A phenylalanine at the very end of the target chain marked one edge of the site, a largely hydrophobic helical surface with an acidic rim. The target was sister chromatid cohesion protein pds5 from Fagales, and the starting design was an 84-residue minibinder that faced it with two helices.

Target sequence: MIAFDREFEKEIKEAGNTLLNPPSSIDDLLTLLDKVENLLAYVEQEPSKSMQDALLPSVKALITNKLLRHAEMDVKVSVLSCLIEITRITAPNAPYKDEQMKEIFQLILAAFENMSHMSTRSYKKLVSILDTIAKVKLCLVMLDLKCDALVVEMFQSFLKIIRSNYQPAVLSAMETIMNLVIDESEDISLDLLSSLFANVYLF

Starting binder sequence: SSDDKEKIYEELKEELEEIKEKFEELEDQLKRIKDDYDDDDGDGDDDDDDDGDDEYKEIKEMFQELLSEFLELMQELIKVEDED

Folding the sequences together gives this model.
Amino acid sequence: MIAFDREFEKEIKEAGNTLLNPPSSIDDLLTLLDKVENLLAYVEQEPSKSMQDALLPSVKALITNKLLRHAEMDVKVSVLSCLIEITRITAPNAPYKDEQMKEIFQLILAAFENMSHMSTRSYKKLVSILDTIAKVKLCLVMLDLKCDALVVEMFQSFLKIIRSNYQPAVLSAMETIMNLVIDESEDISLDLLSSLFANVYLF
Amino acid sequence: SSDDKEKIYEELKEELEEIKEKFEELEDQLKRIKDDYDDDDGDGDDDDDDDGDDEYKEIKEMFQELLSEFLELMQELIKVEDED
Repeated sequence: MIAFDREFEKEIKEAGNTLLNPPSSIDDLLTLLDKVENLLAYVEQEPSKSMQDALLPSVKALITNKLLRHAEMDVKVSVLSCLIEITRITAPNAPYKDEQMKEIFQLILAAFENMSHMSTRSYKKLVSILDTIAKVKLCLVMLDLKCDALVVEMFQSFLKIIRSNYQPAVLSAMETIMNLVIDESEDISLDLLSSLFANVYLF
Repeated sequence: SSDDKEKIYEELKEELEEIKEKFEELEDQLKRIKDDYDDDDGDGDDDDDDDGDDEYKEIKEMFQELLSEFLELMQELIKVEDED
């Protein structure tokens, strides 16, 4: 009971501290990021104060430019997967300031637009990211940013992706997310509506 | 045969035109709602009028229906193109 929680928190904290000085080998870094992601996946929403403290090294490391903007695409996707787990853990509160959250969502959308060019590993992680956003409703964290341009960008990105032949699960998750955004938006902008129509005129 | 594909494509184009018409109707409704807000001269009318919220609810439902119809059409168009 309490002993297992402390060992788990210690393991999370140690993995996060290692991320602050990440290995230079791509394979070692991907292994570390997979370990961090797996640990984060077991953390429940609304974590205790001691778990919040254990998460701090990962929270700090994952938004550094050397990880978030790493040259290797497989690394970037693994970092985004970890960031989505942190966002799940802290929801409905955002884990970072608005400008940083906006950047994270923009990077996720850019990765989704390139799903067809990803390795099998990264493709599976992007499907998992999308599924988590849809099922846990993490798009509501995005709506709290009060940034209409980001919401329009998401619709435009998803509608581009839907023009390609992807798995039904991907298409269904994207439709779920767009419907949640429409349901929860207080003001439907003409730009949001136009994002759908722009894709219709391409025929 | 290529004639069959042309017939399917023409049917899909017709559905696309129906979606464009629904979008124009939805856009017109949204513009009217936004214009009504701009004309409010301000005597606070407490009596409640749920009709304003119902109009936004209708806009949201129409948008979601249009989205679903468009996504289905896009998947049908992809299937026709992939059969080459």

All structures and binding outcomes came from prediction rather than measurement. Each mutant of the binder was compared with the parent sequence, the best design at that point.

## Mutant 1: positions 23, 30 and 78

The substitutions were F to L at position 23, L to M at position 30 and I to R at position 78. The predicted outcome for binding was essentially no change. Binder L23 reached target L196 and V200, and binder R78 hydrogen-bonded to the target backbone, but the salt bridge from binder K34 to target D187 disappeared. Gains and losses may have cancelled, and the parent sequence was retained.

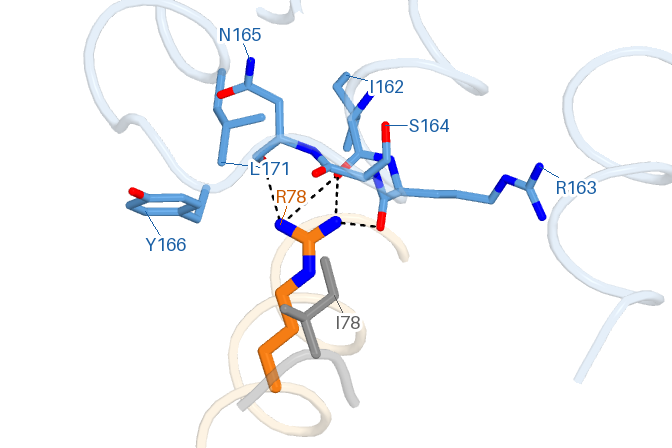
I to R at position 78 beside target I162 and N165, with the old side chain gray, the new one orange and target residues blue. The close-ups each come from a single predicted structure, whose polar contacts are dashed; the text counts only contacts that most of the models share.

## Mutant 2: positions 27, 60 and 78

Combining E to F at position 27, K to T at position 60 and I to L at position 78 was estimated to diminish binding greatly. No reliable complex emerged, so the new contacts were unknown. Threonine was perhaps too short to replace the hydrogen bonds from binder K60 to the backbone of target D183 and S185.

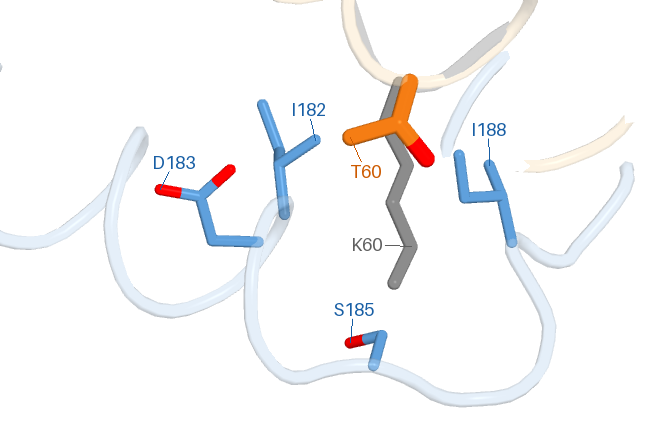
K to T at position 60, with target D183 and S185.

## Mutant 3: positions 26, 70 and 71

The mutant with L to Y at position 26, F to L at position 70 and L to M at position 71 was predicted to bind more weakly. Binder F70 had lain against target L159, L196, N199 and V200, whereas leucine reached only F203. Binder Y26 met target F197 instead of L193. Either change could have loosened the hydrophobic packing.

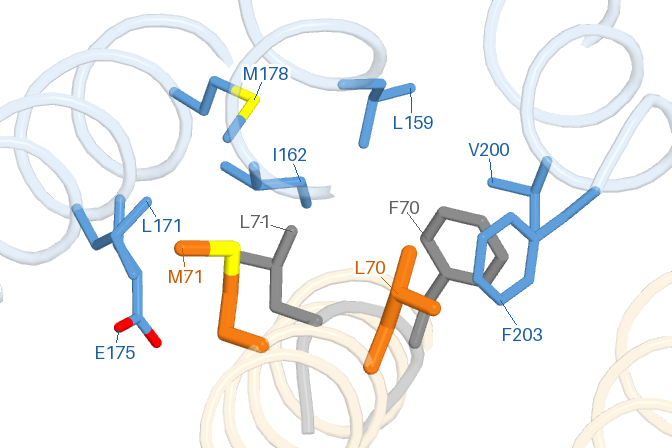
F to L at position 70 and L to M at position 71, with target L159, I162 and F203.

## Mutant 4: position 67

Per the model, L to M at position 67 probably impaired recognition of the target. Methionine kept the contacts with target M178 and L196 and added N179 and I182, so the contacts did not explain the decline.

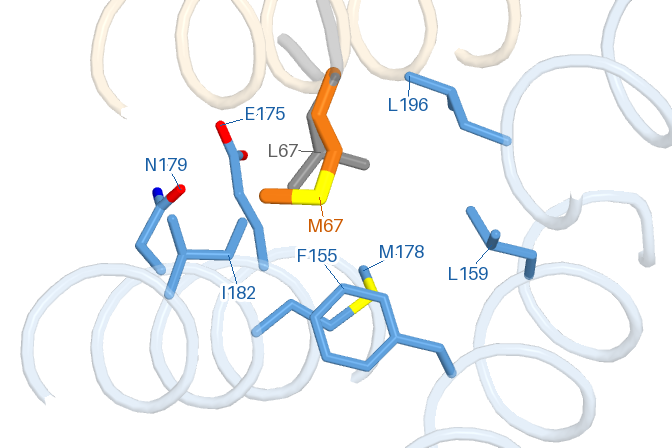
L to M at position 67, with target M178, N179, I182 and L196.

## Mutant 5: position 60

The substitution was K to L at position 60, and the computed outcome was a steep decline in binding. Leucine still touched target I182 and I188, but its side chain could not hydrogen-bond to the backbone of D183 and S185. The binder also shifted, suggesting that the lysine amino group had helped to hold it in place.

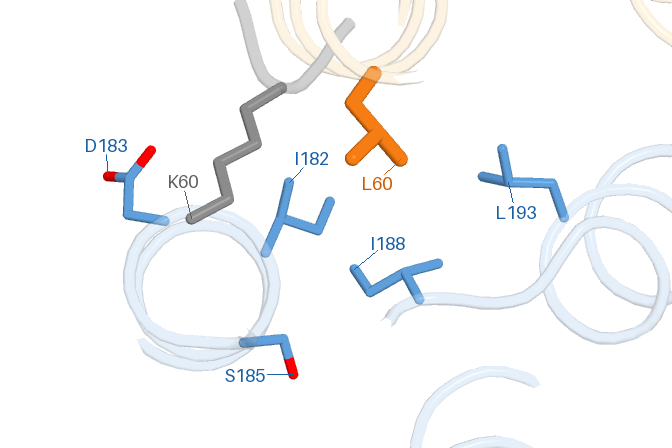
K to L at position 60, with target I182, D183, S185 and I188.

## Mutant 6: position 71

The model estimated that L to E at position 71 sharply diminished binding. Like leucine, glutamate rested against target I162 and E175, but it placed a negative charge beside the E175 carboxylate. Repulsion was the likely cause.

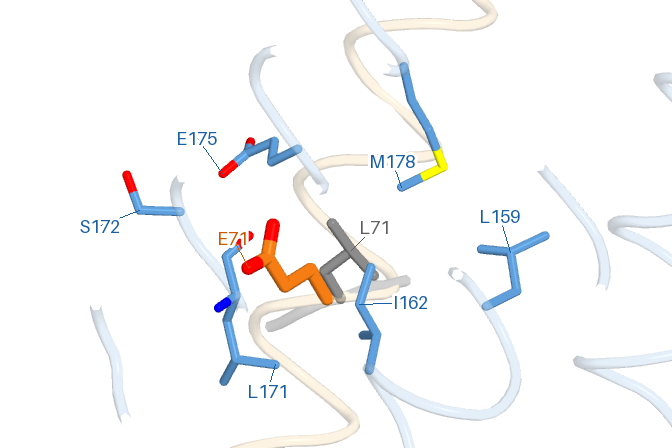
L to E at position 71, with target I162 and E175.

## Mutant 7: positions 20, 23 and 26

With K to Y at position 20, F to A at position 23 and L to Y at position 26, predicted binding was far weaker. Binder Y20 met target F197 instead of V200 and Y201, alanine only grazed target L193, and binder Y26 found no lasting partner. The first helix also lost contacts with target I188 and L190, suggesting a poorer fit along its length.

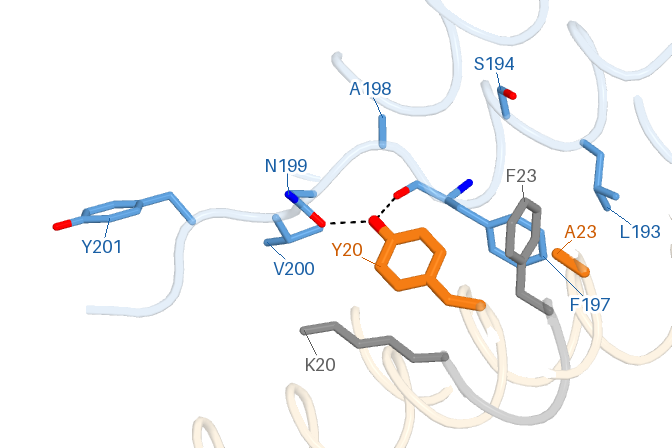
K to Y at position 20 and F to A at position 23, with target L193, F197 and V200.

## Mutant 8: position 24

According to the model, E to R at position 24 probably impaired recognition. Glutamate had scarcely reached target Y201, whereas arginine leaned on it and formed a hydrogen bond. However, binder F23, L30 and K31 lost contact with target L193, I188 and L190, respectively, which may have outweighed the gain.

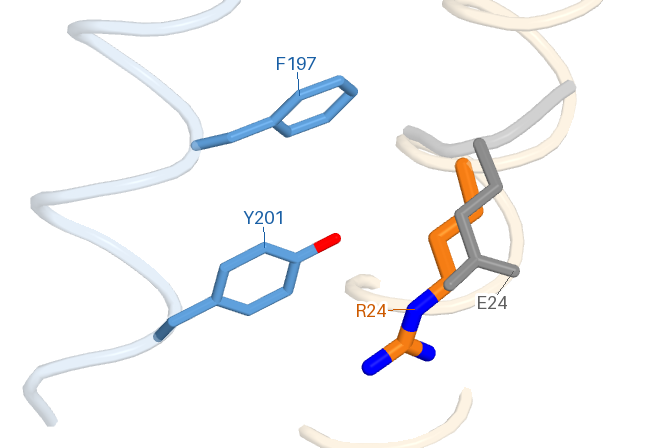
E to R at position 24, with target F197 and Y201.

## Mutant 9: positions 16, 34 and 64

The binder received L to F at position 16, K to I at position 34 and Q to Y at position 64. The predicted result was a large decline in binding, with no dependable placement on the target. The replaced lysine had formed a salt bridge with target D187, and the glutamine had hydrogen-bonded to target N179 and D183. These bonds may have mattered, although no substitution was tested alone.

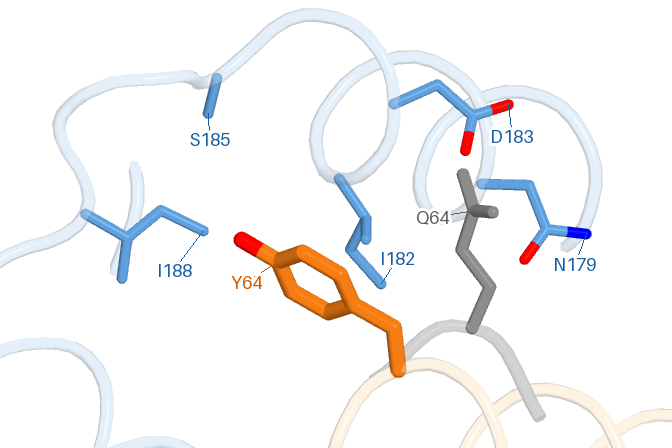
Q to Y at position 64, with target N179, I182 and D183.

## Mutant 10: positions 5, 20 and 64

Together, K to I at position 5, K to E at position 20 and Q to K at position 64 were estimated to leave binding about the same. Position 5 had no stable target contact before or after, and binder E20 touched target F197 instead of V200 and Y201. Binder K64 replaced the glutamine hydrogen bonds with a salt bridge to target D183, possibly an even exchange.

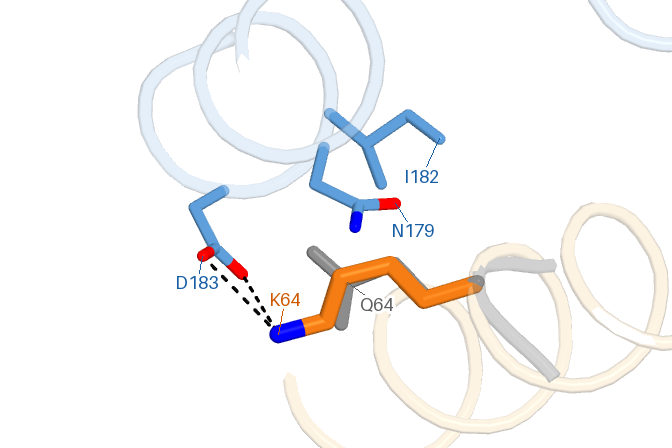
Q to K at position 64, with target N179, I182 and D183.

## Mutant 11: position 23

The mutant carrying only F to L at position 23 was predicted to bind more tightly, and it became the parent sequence. Phenylalanine had contacted target L193 and F197, while leucine settled among L196, F197 and V200. The smaller, branched side chain apparently fitted this patch better, a benefit presumably masked in mutant 1 by the accompanying substitutions.

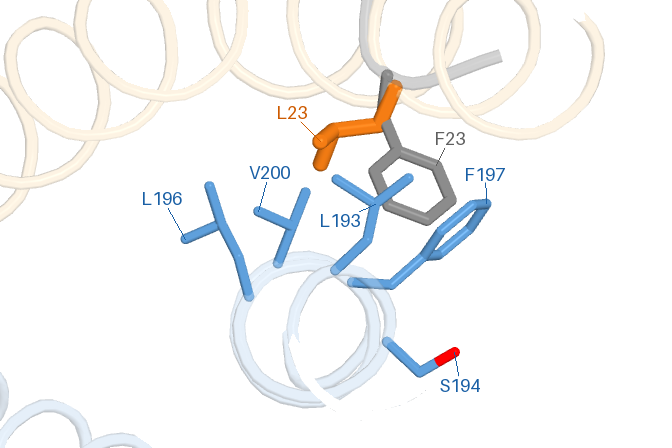
F to L at position 23, with target L193, L196, F197 and V200.

## Mutant 12: position 63

Per the model, F to G at position 63 probably impaired recognition severely. The ring had nestled among target F155, I182, I188, L192, L193 and L196, whereas glycine merely brushed F197. This likely left a cavity at the centre of the interface, and glycine also tends to destabilize helices.

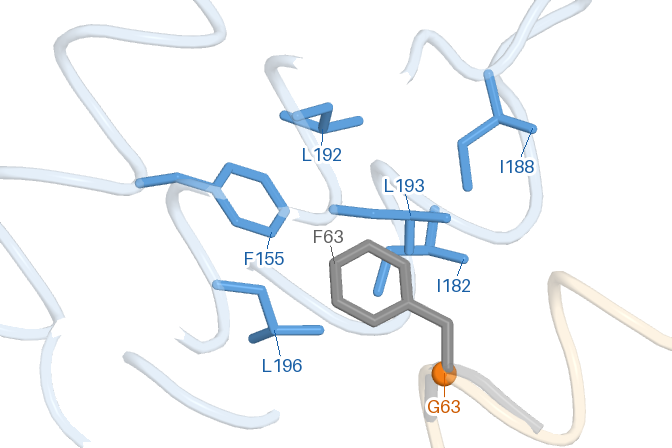
F to G at position 63, with target F155, I182, L192 and L196.

## Mutant 13: position 24

E to R at position 24 was next made with binder L23 present. The computed outcome was no appreciable change in binding, and glutamate was retained. In contrast to the comparison in mutant 8, glutamate already touched target F197 and hydrogen-bonded to Y201, and arginine simply reproduced those contacts.

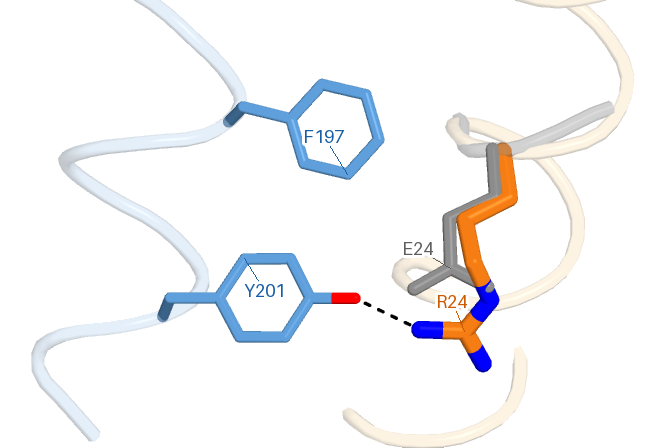
E to R at position 24, beside target F197 and Y201.

## Mutant 14: position 19

The model estimated that I to V at position 19 did not appreciably change binding. Both side chains reached target V200, so the extra carbon seemed dispensable. Isoleucine stayed in the parent sequence.

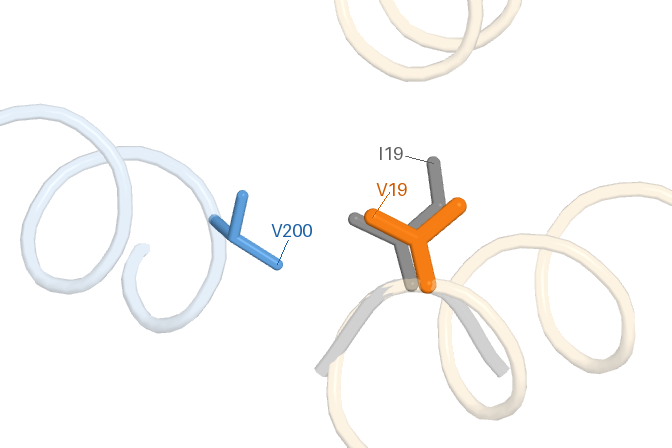
I to V at position 19, with target V200.

## Mutant 15: positions 13, 67 and 71

The mutant with K to R at position 13, L to V at position 67 and L to R at position 71 was predicted to bind more tightly, and all three substitutions were kept. Position 13 still lacked a stable target contact, and binder V67 largely withdrew from target M178 and L196. Binder R71 lay along target I162, L171 and S172 and formed a salt bridge with E175, which also gained a hydrogen bond from binder S68. Given mutant 6, charge pairing was a plausible explanation, although the effect of R71 was not isolated.

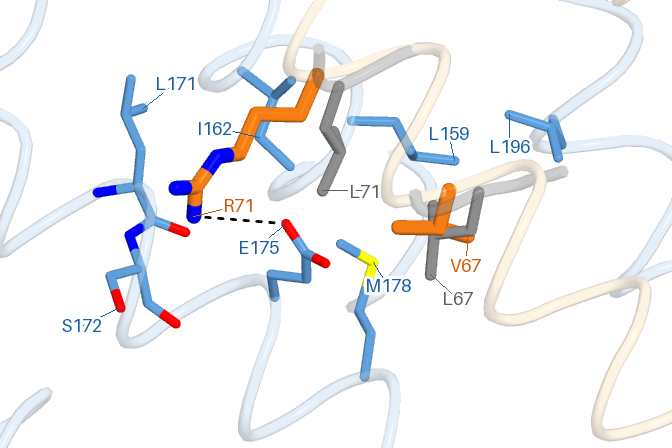
L to R at position 71 and L to V at position 67, with target I162, E175 and M178.

## What the predictions favored

Mutant 15 was the best design overall, differing from the start by binder R13, L23, V67 and R71.

Final binder sequence: SSDDKEKIYEELREELEEIKEKLEELEDQLKRIKDDYDDDDGDGDDDDDDDGDDEYKEIKEMFQELVSEFRELMQELIKVEDED

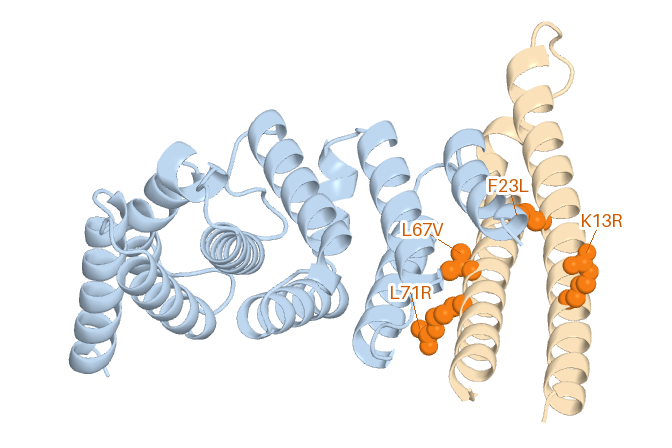
The whole final complex, with the target pale blue, the binder pale orange and side chains that differ from the start as orange spheres.

The predictions favored a binder with a hydrophobic centre: a large side chain such as phenylalanine at position 63, leucine at position 23 and, less certainly, phenylalanine at position 70. Along the acidic rim, they favored lysine at position 60 for hydrogen bonds to the target backbone. Combined substitutions also pointed to arginine at position 71 opposite target E175, and to glutamine or lysine at position 64 beside target D183. The changes to avoid were glycine at position 63, loss of the amino group at position 60, a negative charge at position 71 and methionine at position 67.